# Nanobody substitutions against a Cetobacterium DUF452 protein

The target is a DUF452 family protein from Cetobacterium, possibly a single domain of it.

Target sequence: MHLILFFNGWGMDSNIVENLTYDDCFEVHCLNYPYIVNNLDFSKYKKIYVIGWSFGVYYASKFLLENKELNCSSIAINGVPYIIGKYGISSKMFRFTLETLSLDNLKKFYTNMELPLEYFCKTPNLNKLKTELENILYNSPNNHYTFDKVFLGEHDRIIPYSKQLKFYEKEASTIITLQCSHYPFNVIKSWRDIIGKENEF

Starting nanobody (VHH): EVQLVESGGGLVQPGGSLRLSCAASGGTSDILLMGWFRQAPGKEREFVAAINWNLGVTAYADSVKGRFTISADNSKNTAYLQMNSLKPEDTAVYYCAKKDYYGKIDWGQGTLVTVSS

Predicted complex (target, then binder):
Amino acid sequence: MHLILFFNGWGMDSNIVENLTYDDCFEVHCLNYPYIVNNLDFSKYKKIYVIGWSFGVYYASKFLLENKELNCSSIAINGVPYIIGKYGISSKMFRFTLETLSLDNLKKFYTNMELPLEYFCKTPNLNKLKTELENILYNSPNNHYTFDKVFLGEHDRIIPYSKQLKFYEKEASTIITLQCSHYPFNVIKSWRDIIGKENEF
Amino acid sequence: EVQLVESGGGLVQPGGSLRLSCAASGGTSDILLMGWFRQAPGKEREFVAAINWNLGVTAYADSVKGRFTISADNSKNTAYLQMNSLKPEDTAVYYCAKKDYYGKIDWGQGTLVTVSS
């Protein structure tokens, strides 16, 4: 049995990854804010994968730094552990998003990330979404964690591709560029697309 | 039942080019990787190139980097291997391989490539 801990993006439901192809050997946990990892017995899993998407990359890095002895593979998708500033979202853009958060602007955020309509949150709790952004803003979370593998969407307009590339090109991470925007699951179709290696048939 | 049919092998002079094709049928909804392996006489089968079906990410053996290019046409369930600057040591039977989401590997029958003056 293999464990997948998926640290989801801001404003997303767990349904975002329900269409990914999997097999019987995976136990998948999709974590949303506040990203509490249940009391799992990690020793029962043959392999453990810690995967972050978008803001989930920061929270995945936090989990990994708090669990350094855990033998796992770490993967980032369209995100950096450094959310606000040089390698992430500009402080100006982040504050604007927070200050103007509304149902209409949430829909614009989903559109700008190229999220399919079926994944738009049906009953968004704007106060809860705002609280998460405020937590990020006031804590200015910056973790320096080296992920084993990183997927970057070349057309990402939410967290600019060029900034993410600059962060990761200085790391020992394997960098894979995808032909997608911030939403990557129009090209990623299976968990094995994420965790697999092409030279290992 | 999965079927992999290679084509495009043949005799070519050193420095020449060939393009191999591998058409997949049956069980094509679960393709994780398409790849090429080769086996020269008296040698073990060796990895040449692979492409992740959904992502287009590729990997190559060091001996072929810069000379060979793997690609895919997902609408035709076909993988291609463009082989340029061919050398006599590239002479082998080339096998197409498909790896599914469960790790099962299916093999084609092979196509012979001979690089000789």
């Amino acid at each position: 049995m293999h464990l997948i801990l998926f640290f989801n993006g801001w404003g997303m439901d767990s349904n975002i990854v329900e269409n990914l192809t999997y097999d019987d050997c995976f136990e998948v946990h999709c974590l949303n804010y506040p990203y509490i990892v249940n009391n799992l017995d990690f020793s029962k899993y043959k392999k453990i994968y810690v995967i972050g998407w978008s803001f989930g990359v920061y929270y995945a890095s936090k989990f990994l730094l708090e669990n350094k002895e855990l033998n796992c593979s770490s993967i980032a998708i369209n995100g950096v552990p450094y959310i606000i500033g040089k390698y992430g979202i500009s402080s100006k853009m982040f504050r604007f998003t927070l200050e103007t958060l509304s149902l209409d602007n949430l829909k614009k955020f989903y559109t700008n990330m190229e999220l399919p309509l079926e994944y738009f949150c049906k009953t968004p709790n704007l106060n809860k979404l705002k609280t998460e952004l405020e937590n990020i803003l006031y804590n200015s979370p910056n973790n320096h964690y080296t992920f084993d593998k990183v997927f970057l969407g070349e057309h990402d307009r939410i967290i600019p591709y060029s900034k993410q590339l600059k962060f990761y090109e200085k790391e020992a991470s394997t960098i894979i560029t995808l032909q997608c925007s911030h939403y990557p699951f129009n090209v990623i179709k299976s968990w094995r697309d994420i965790i697999g290696k092409e030279n290992e048939f | 039942e999965v079927q992999l049919v290679e084509s495009g092998g043949g005799l070519v002079q050193p420095g020449g080019s060939l393009r191999l094709s591998c058409a997949a049928s049956g069980g094509t909804s679960d393709i994780l990787l398409m790849g090429w392996f080769r086996q020269a006489p008296g040698k073990e089968r060796e990895f040449v190139a692979a492409i992740n079906w959904n992502l287009g990410v590729t990997a190559y053996a060091d001996s072929v980097k810069g000379r060979f290019t793997i690609s895919a046409d997902n609408s035709k369930n076909t993988a291609y291997l463009q082989m340029n600057s061919l050398k006599p040591e590239d002479t082998a039977v080339y096998y197409c391989a498909k790896k599914d989401y469960y790790g099962k590997i299916d093999w084609g029958q092979g196509t012979l490539v001979t690089v000789s003056s």

The site spans strand residues Phe151, Ile176 and Leu178, a loop and helix from Val187 to Asp193, the tail ending at Phe201, and a loop around Thr21. Numbering is sequential along each chain and follows no antibody scheme. All structures here, and all gains, losses and ties, are computed rather than measured. Substitutions are always in the binder, and each mutant is made from and compared with the best design so far, initially the starting nanobody.

## Leu32Gly + Gly35Ala

Q: What do Leu32Gly + Gly35Ala do in CDR1?

A: The mutant ranks worse and cannot be placed reliably. Leu32 rests against target Arg192 and Asp193, while Gly35 just grazes target Phe201. Lost packing or crowding by the added methyl could be responsible.

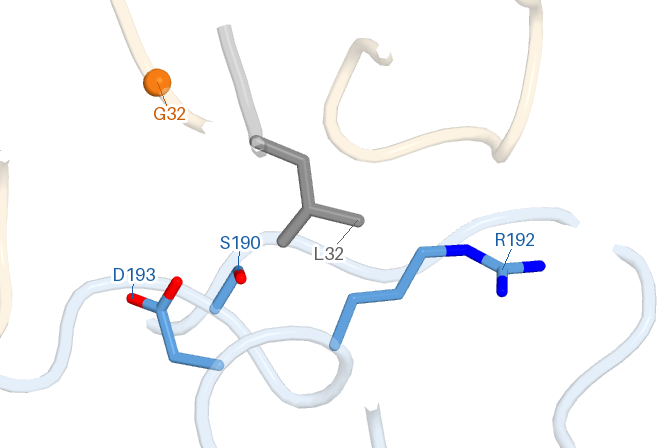
Leu32Gly near target Arg192 and Asp193, with old side chains gray, new ones orange and target residues blue. Throughout, dashed lines are the polar contacts of just the one model drawn; the text follows the consensus of the predictions, so the two can differ.

## Leu55Ile + Val57Ser

Q: How do Leu55Ile + Val57Ser fare in CDR2?

A: Predicted binding is stronger, and both are kept. Ile55 retains leucine's contacts with target Phe151, Leu178, Ile188 and Asp193, though not Val187. Val57 lies against target Ile176 and Glu198, whereas Ser57 hydrogen-bonds to Glu198. A hydroxyl plausibly suits that carboxylate, but neither substitution is tested alone.

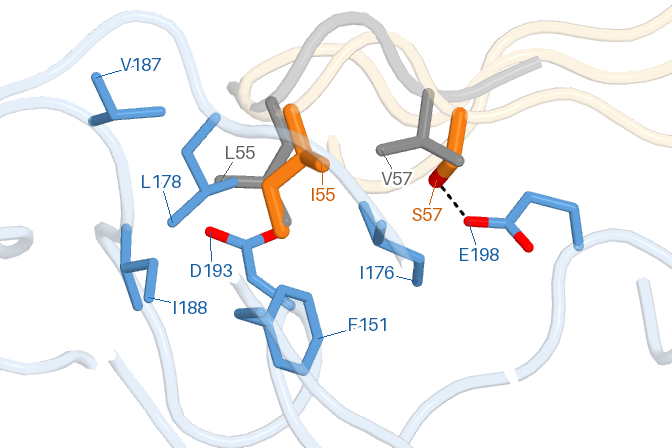
Leu55Ile + Val57Ser among target Phe151, Leu178, Ile188 and Glu198.

## Gly35Pro

Q: What follows from Gly35Pro?

A: It is computed to be highly unfavorable, with no dependable binding mode. Proline removes a backbone NH and restricts the chain, which may distort the surface beside target Phe201.

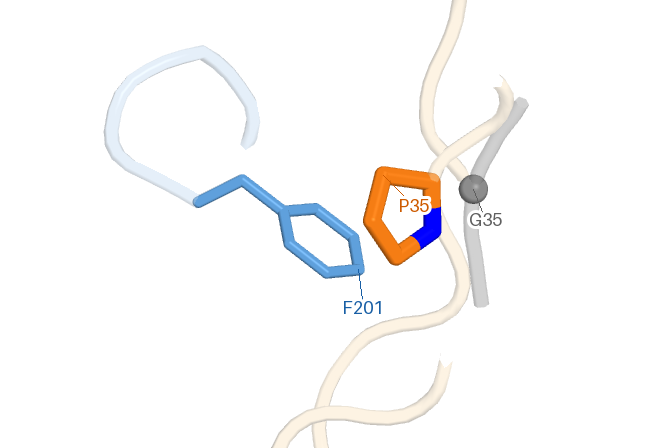
Gly35Pro near target Phe201, overlaid on the earlier pose.

## Gly35Leu

Q: And Gly35Leu, at the same position?

A: This mutant also ranks far worse, and its placement is uncertain. Leucine could in principle pack against target Phe201, but glycine's value may be the room it leaves for that ring.

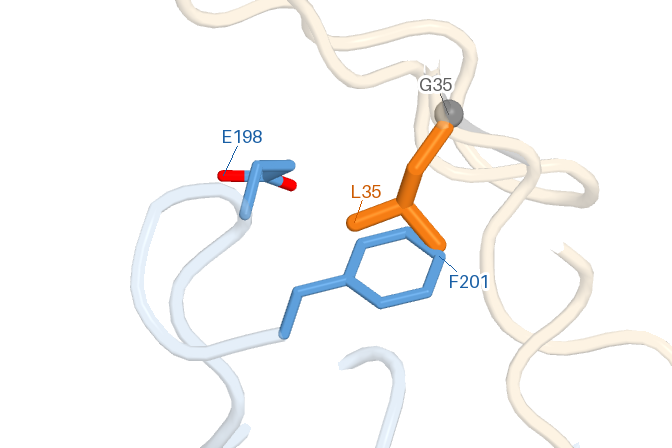
Gly35Leu near target Glu198 and Phe201, overlaid on the earlier pose.

## Ile55Ala

Q: What is the effect of Ile55Ala?

A: Predicted affinity is much lower, and no convincing complex emerges. Alanine is probably too short to cover target Phe151, Leu178 and Ile188, the hydrophobic patch that isoleucine reaches.

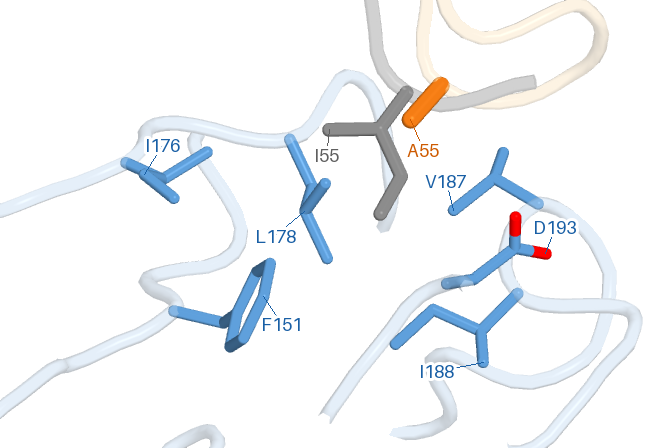
Ile55Ala facing target Phe151, Leu178 and Ile188.

## Leu32Tyr + Asn52Asp

Q: How does Leu32Tyr + Asn52Asp compare?

A: It ranks far worse, without a trustworthy pose. Binder Asn52 hydrogen-bonds to target Asp193 and touches Glu198, so aspartate would put a negative charge between two acids. Repulsion is plausible, though the larger side chain at 32, beside target Arg192, may also contribute.

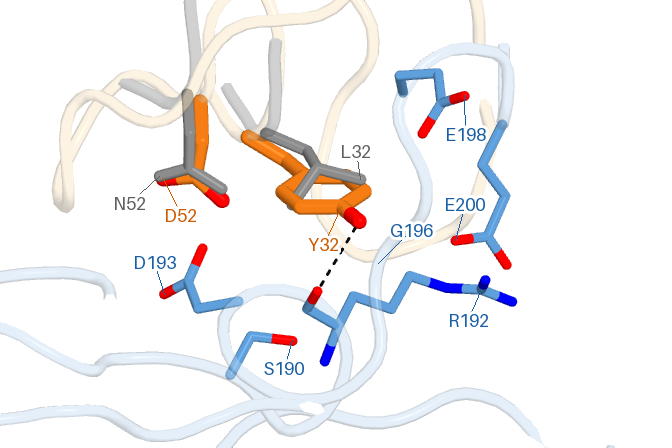
Leu32Tyr + Asn52Asp near target Arg192, Asp193 and Glu198.

## Tyr101Lys

Q: What does Tyr101Lys do in CDR3?

A: Predicted binding is much weaker. Tyr101 contacts target Thr21 and Ser190 and makes a backbone hydrogen bond to Arg192; lysine keeps only Thr21. The flat ring may seat the loop better than a flexible cation near target Lys189 and Arg192.

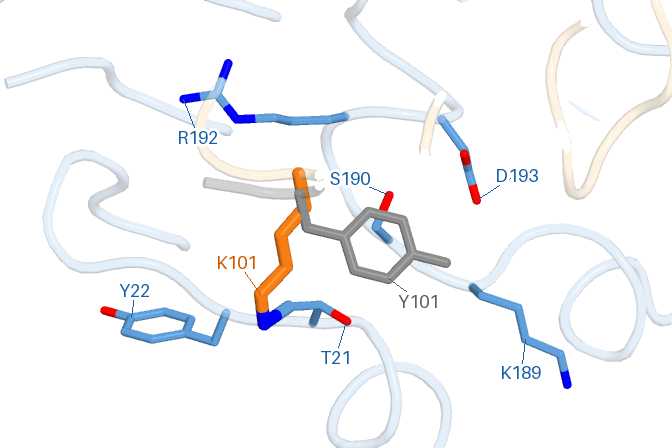
Tyr101Lys near target Thr21, Ser190 and Arg192.

## Ser57Asp + Tyr101Gly

Q: Where does Ser57Asp + Tyr101Gly rank?

A: It ranks far worse, and the model finds no reliable fit. Aspartate replaces the hydrogen-bond donor to target Glu198 with a like charge, and glycine removes the ring beside target Thr21 and Ser190. Either could account for the loss.

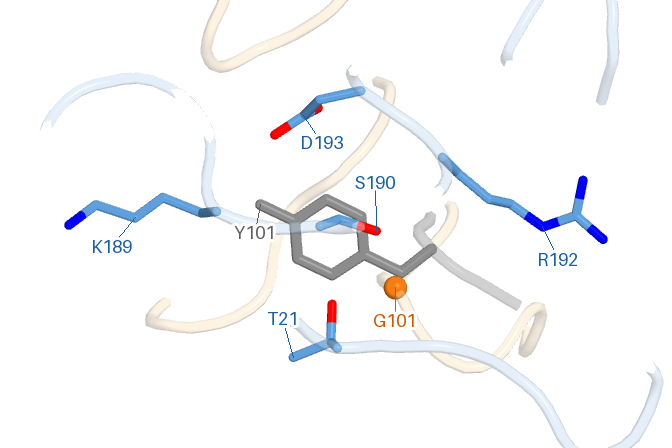
Tyr101Gly near target Thr21, Ser190 and Arg192.

## Ile51Leu

Q: Does Ile51Leu make a difference?

A: Predicted affinity is essentially unchanged, and Ile51 stays. Both isomers merely brush target Glu198, so the swap probably leaves the interface much as it is.

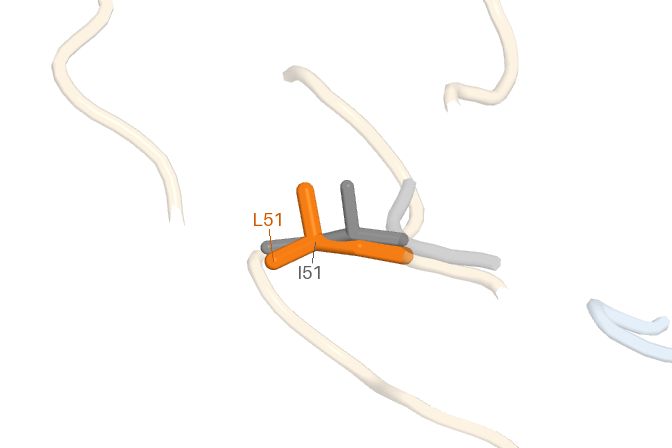
Ile51Leu, with no target residue close enough to draw.

## Ile51Ala + Ile55Phe

Q: What comes of Ile51Ala + Ile55Phe?

A: The pair is computed to be strongly unfavorable, leaving the pose unresolved. Phenylalanine is hydrophobic but may be the wrong shape for target Phe151, Leu178 and Ile188. Alanine at 51, which has little target contact, could instead loosen the nanobody's own packing.

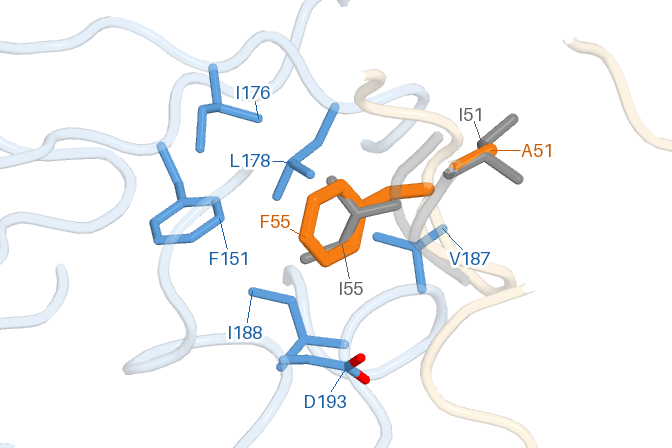
Ile51Ala + Ile55Phe, with target Phe151, Leu178 and Ile188.

## Asn54Ser

Q: How does Asn54Ser fare?

A: It ranks better and becomes the best design so far. Asn54 touches target Lys189 and hydrogen-bonds to Asp193; serine bonds to the backbone of Val187 instead. The shorter side chain may fit this loop more closely. CDR3 also adjusts: binder Tyr101 trades target Thr21 for Tyr22 and Lys189, binder Tyr102 leaves target Asp23, and binder Lys99 approaches the like-charged target Arg192.

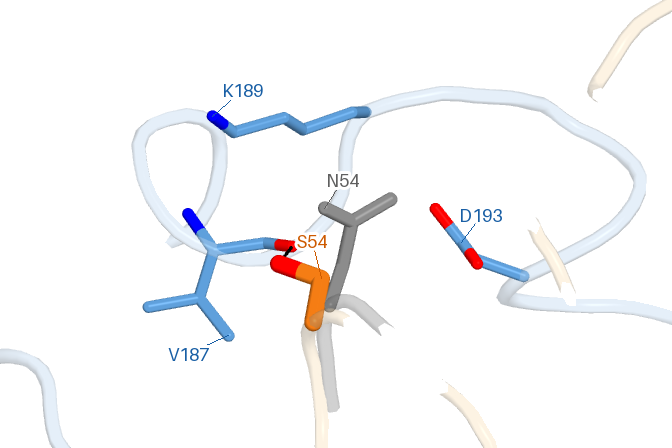
Asn54Ser near target Val187, Lys189 and Asp193.

## Ser54Lys + Tyr102Ile

Q: What happens with Ser54Lys + Tyr102Ile?

A: Predicted affinity is far lower, with no well-defined complex. Lysine removes the hydroxyl that bonds to target Val187 and brings positive charge near target Lys189. Isoleucine removes the ring resting on target Tyr22. Their effects cannot be separated.

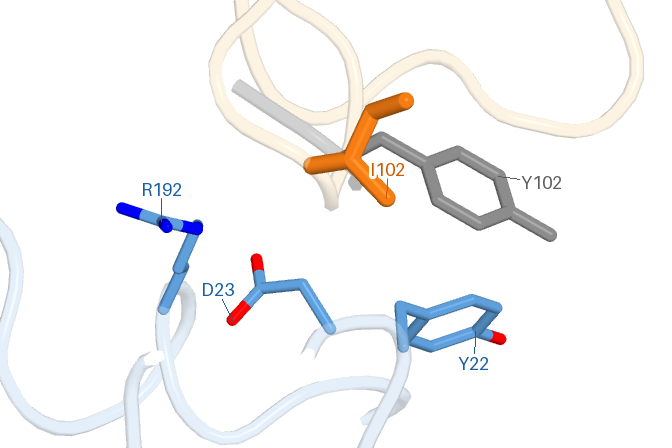
Tyr102Ile near target Tyr22, Asp23 and Arg192, overlaid on the earlier pose.

## Ala59Ser + Gly103Glu

Q: What is the result of Ala59Ser + Gly103Glu?

A: The mutant ranks far worse. Ser59 keeps alanine's contacts with target Glu198 and Asn199, and Glu103 forms a salt bridge with target Arg192, which glycine hardly reaches. Elsewhere, binder Ser54 loses its bond to target Val187, and binder Tyr101 shifts from target Tyr22 to Thr21. These contacts do not clearly explain so large a drop.

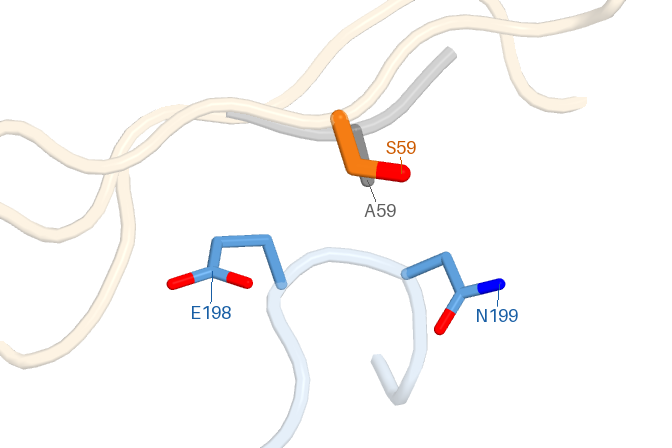
Ala59Ser beside target Glu198 and Asn199.

## Ile55His + Ile105Trp

Q: How do Ile55His + Ile105Trp affect the design?

A: Predicted binding is far weaker, and the binder's position is uncertain. Histidine brings a polar ring to target Phe151 and Leu178, while tryptophan adds bulk where Ile105 meets target Phe201. Either hydrophobic contact may be disrupted.

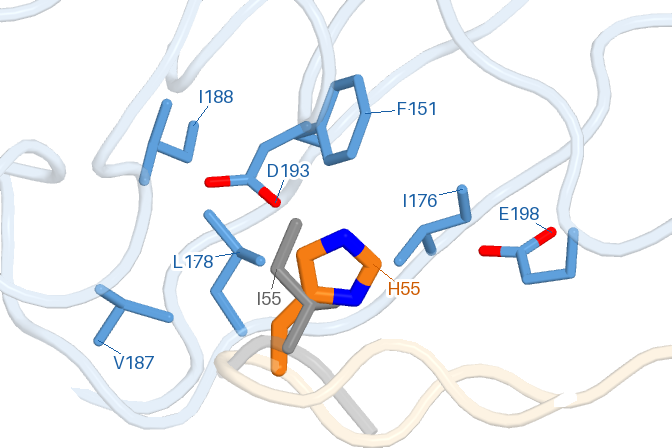
Ile55His near target Phe151 and Leu178, overlaid on the earlier pose.

## Ile55Leu + Ser57Val

Q: What if Ile55Leu + Ser57Val restore the starting residues?

A: The reversal ranks far worse and yields no secure pose. Valine cannot make serine's hydrogen bond to target Glu198, and leucine branches differently against target Phe151 and Leu178. Since this mutant is simply the starting nanobody with Ser54, that serine's benefit may depend on Ile55, Ser57 or both.

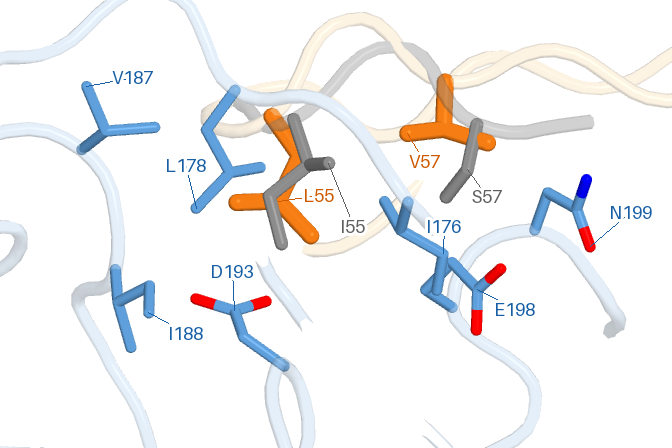
Ile55Leu + Ser57Val near target Ile176, Leu178 and Glu198.

## Gly35Lys + Tyr101His

Q: What do Gly35Lys + Tyr101His bring?

A: They are computed to be very unfavorable, and no credible pose results. Lysine puts a long, charged chain beside target Phe201, possibly crowding it. Histidine offers a smaller ring to target Tyr22, Lys189 and Ser190. Both positions have already proved sensitive, so neither can be singled out.

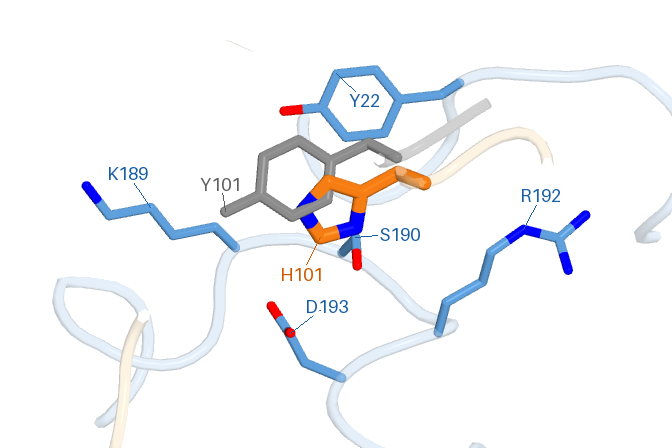
Tyr101His near target Tyr22, Lys189 and Ser190, overlaid on the earlier pose.

## Leu32Tyr + Gly103Asp

Q: How does Leu32Tyr + Gly103Asp compare?

A: Predicted affinity is higher, and both are carried forward. Tyr32 gives up leucine's contact with target Asp193 but lies against Arg192 and hydrogen-bonds to its backbone. Asp103 forms a salt bridge with the same arginine, despite sitting near target Asp23. Binder Tyr101 also gains contact with Arg192, leaving Tyr22.

Surrounding the arginine plausibly helps, though neither substitution can take sole credit. Glu103 makes that bridge in a much poorer mutant, so a bridge alone is no guarantee. Tyrosine's acceptance here also points toward Asn52Asp as the problem in their earlier pairing.

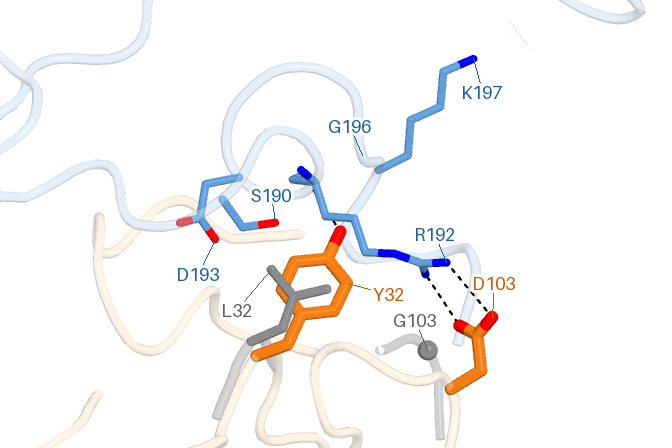
Leu32Tyr + Gly103Asp around target Arg192 and Asp193.

## Tyr32Ile

Q: What does Tyr32Ile change?

A: The mutant ranks much worse. Isoleucine still touches target Arg192 but has no hydroxyl to bond to its backbone, and binder Ile55 and Tyr101 lose contact with target Asp193. Tyrosine's reach and hydrogen bond therefore appear to matter in this design.

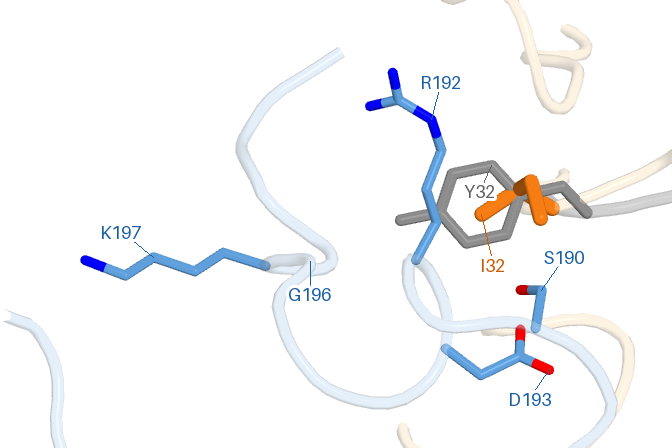
Tyr32Ile near target Arg192 and Asp193.

## The resulting design

The best design overall carries Leu32Tyr + Asn54Ser + Leu55Ile + Val57Ser + Gly103Asp. It ranks far better than the start, and its interface is predicted with confidence.

Final sequence: EVQLVESGGGLVQPGGSLRLSCAASGGTSDIYLMGWFRQAPGKEREFVAAINWSIGSTAYADSVKGRFTISADNSKNTAYLQMNSLKPEDTAVYYCAKKDYYDKIDWGQGTLVTVSS

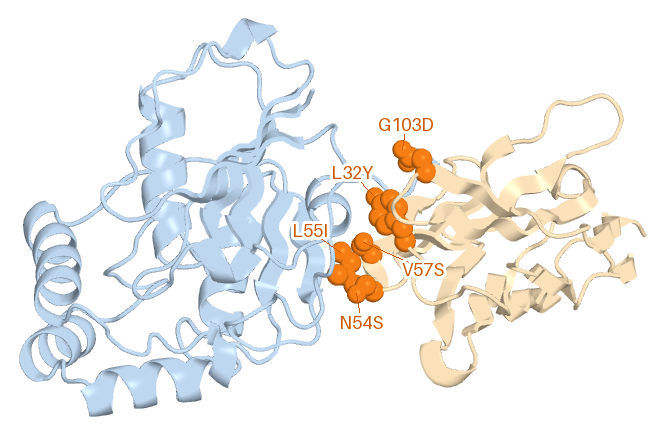
The final complex, with the target pale blue, the binder pale orange and side chains that differ from the start as orange spheres.

## What this target wants from a binder

The predictions favor a branched aliphatic side chain at binder position 55, with isoleucine covering target Phe151, Leu178, Val187 and Ile188. Around it they favor small, neutral hydrogen-bonding residues: Asn52 for target Asp193, Ser54 for the Val187 backbone, and Ser57 for Glu198.

At target Arg192, the favored arrangement combines binder Tyr32 and Tyr101, each providing packing and a hydrogen bond, with the negative charge of Asp103. Target Phe201 sits among binder Leu33, Phe37, Ala50, Ala97, Lys99 and Ile105, most of them never varied, and every mutant that replaces the nearby Gly35 ranks worse.

The predictions argue against filling position 35, shrinking 55 to alanine, or replacing the tyrosines with isoleucine at 32 or lysine at 101. Less certainly, because these appear only in pairs, they disfavor rings at 55, acids at 52 or 57, lysine at 54 and extra bulk at 105.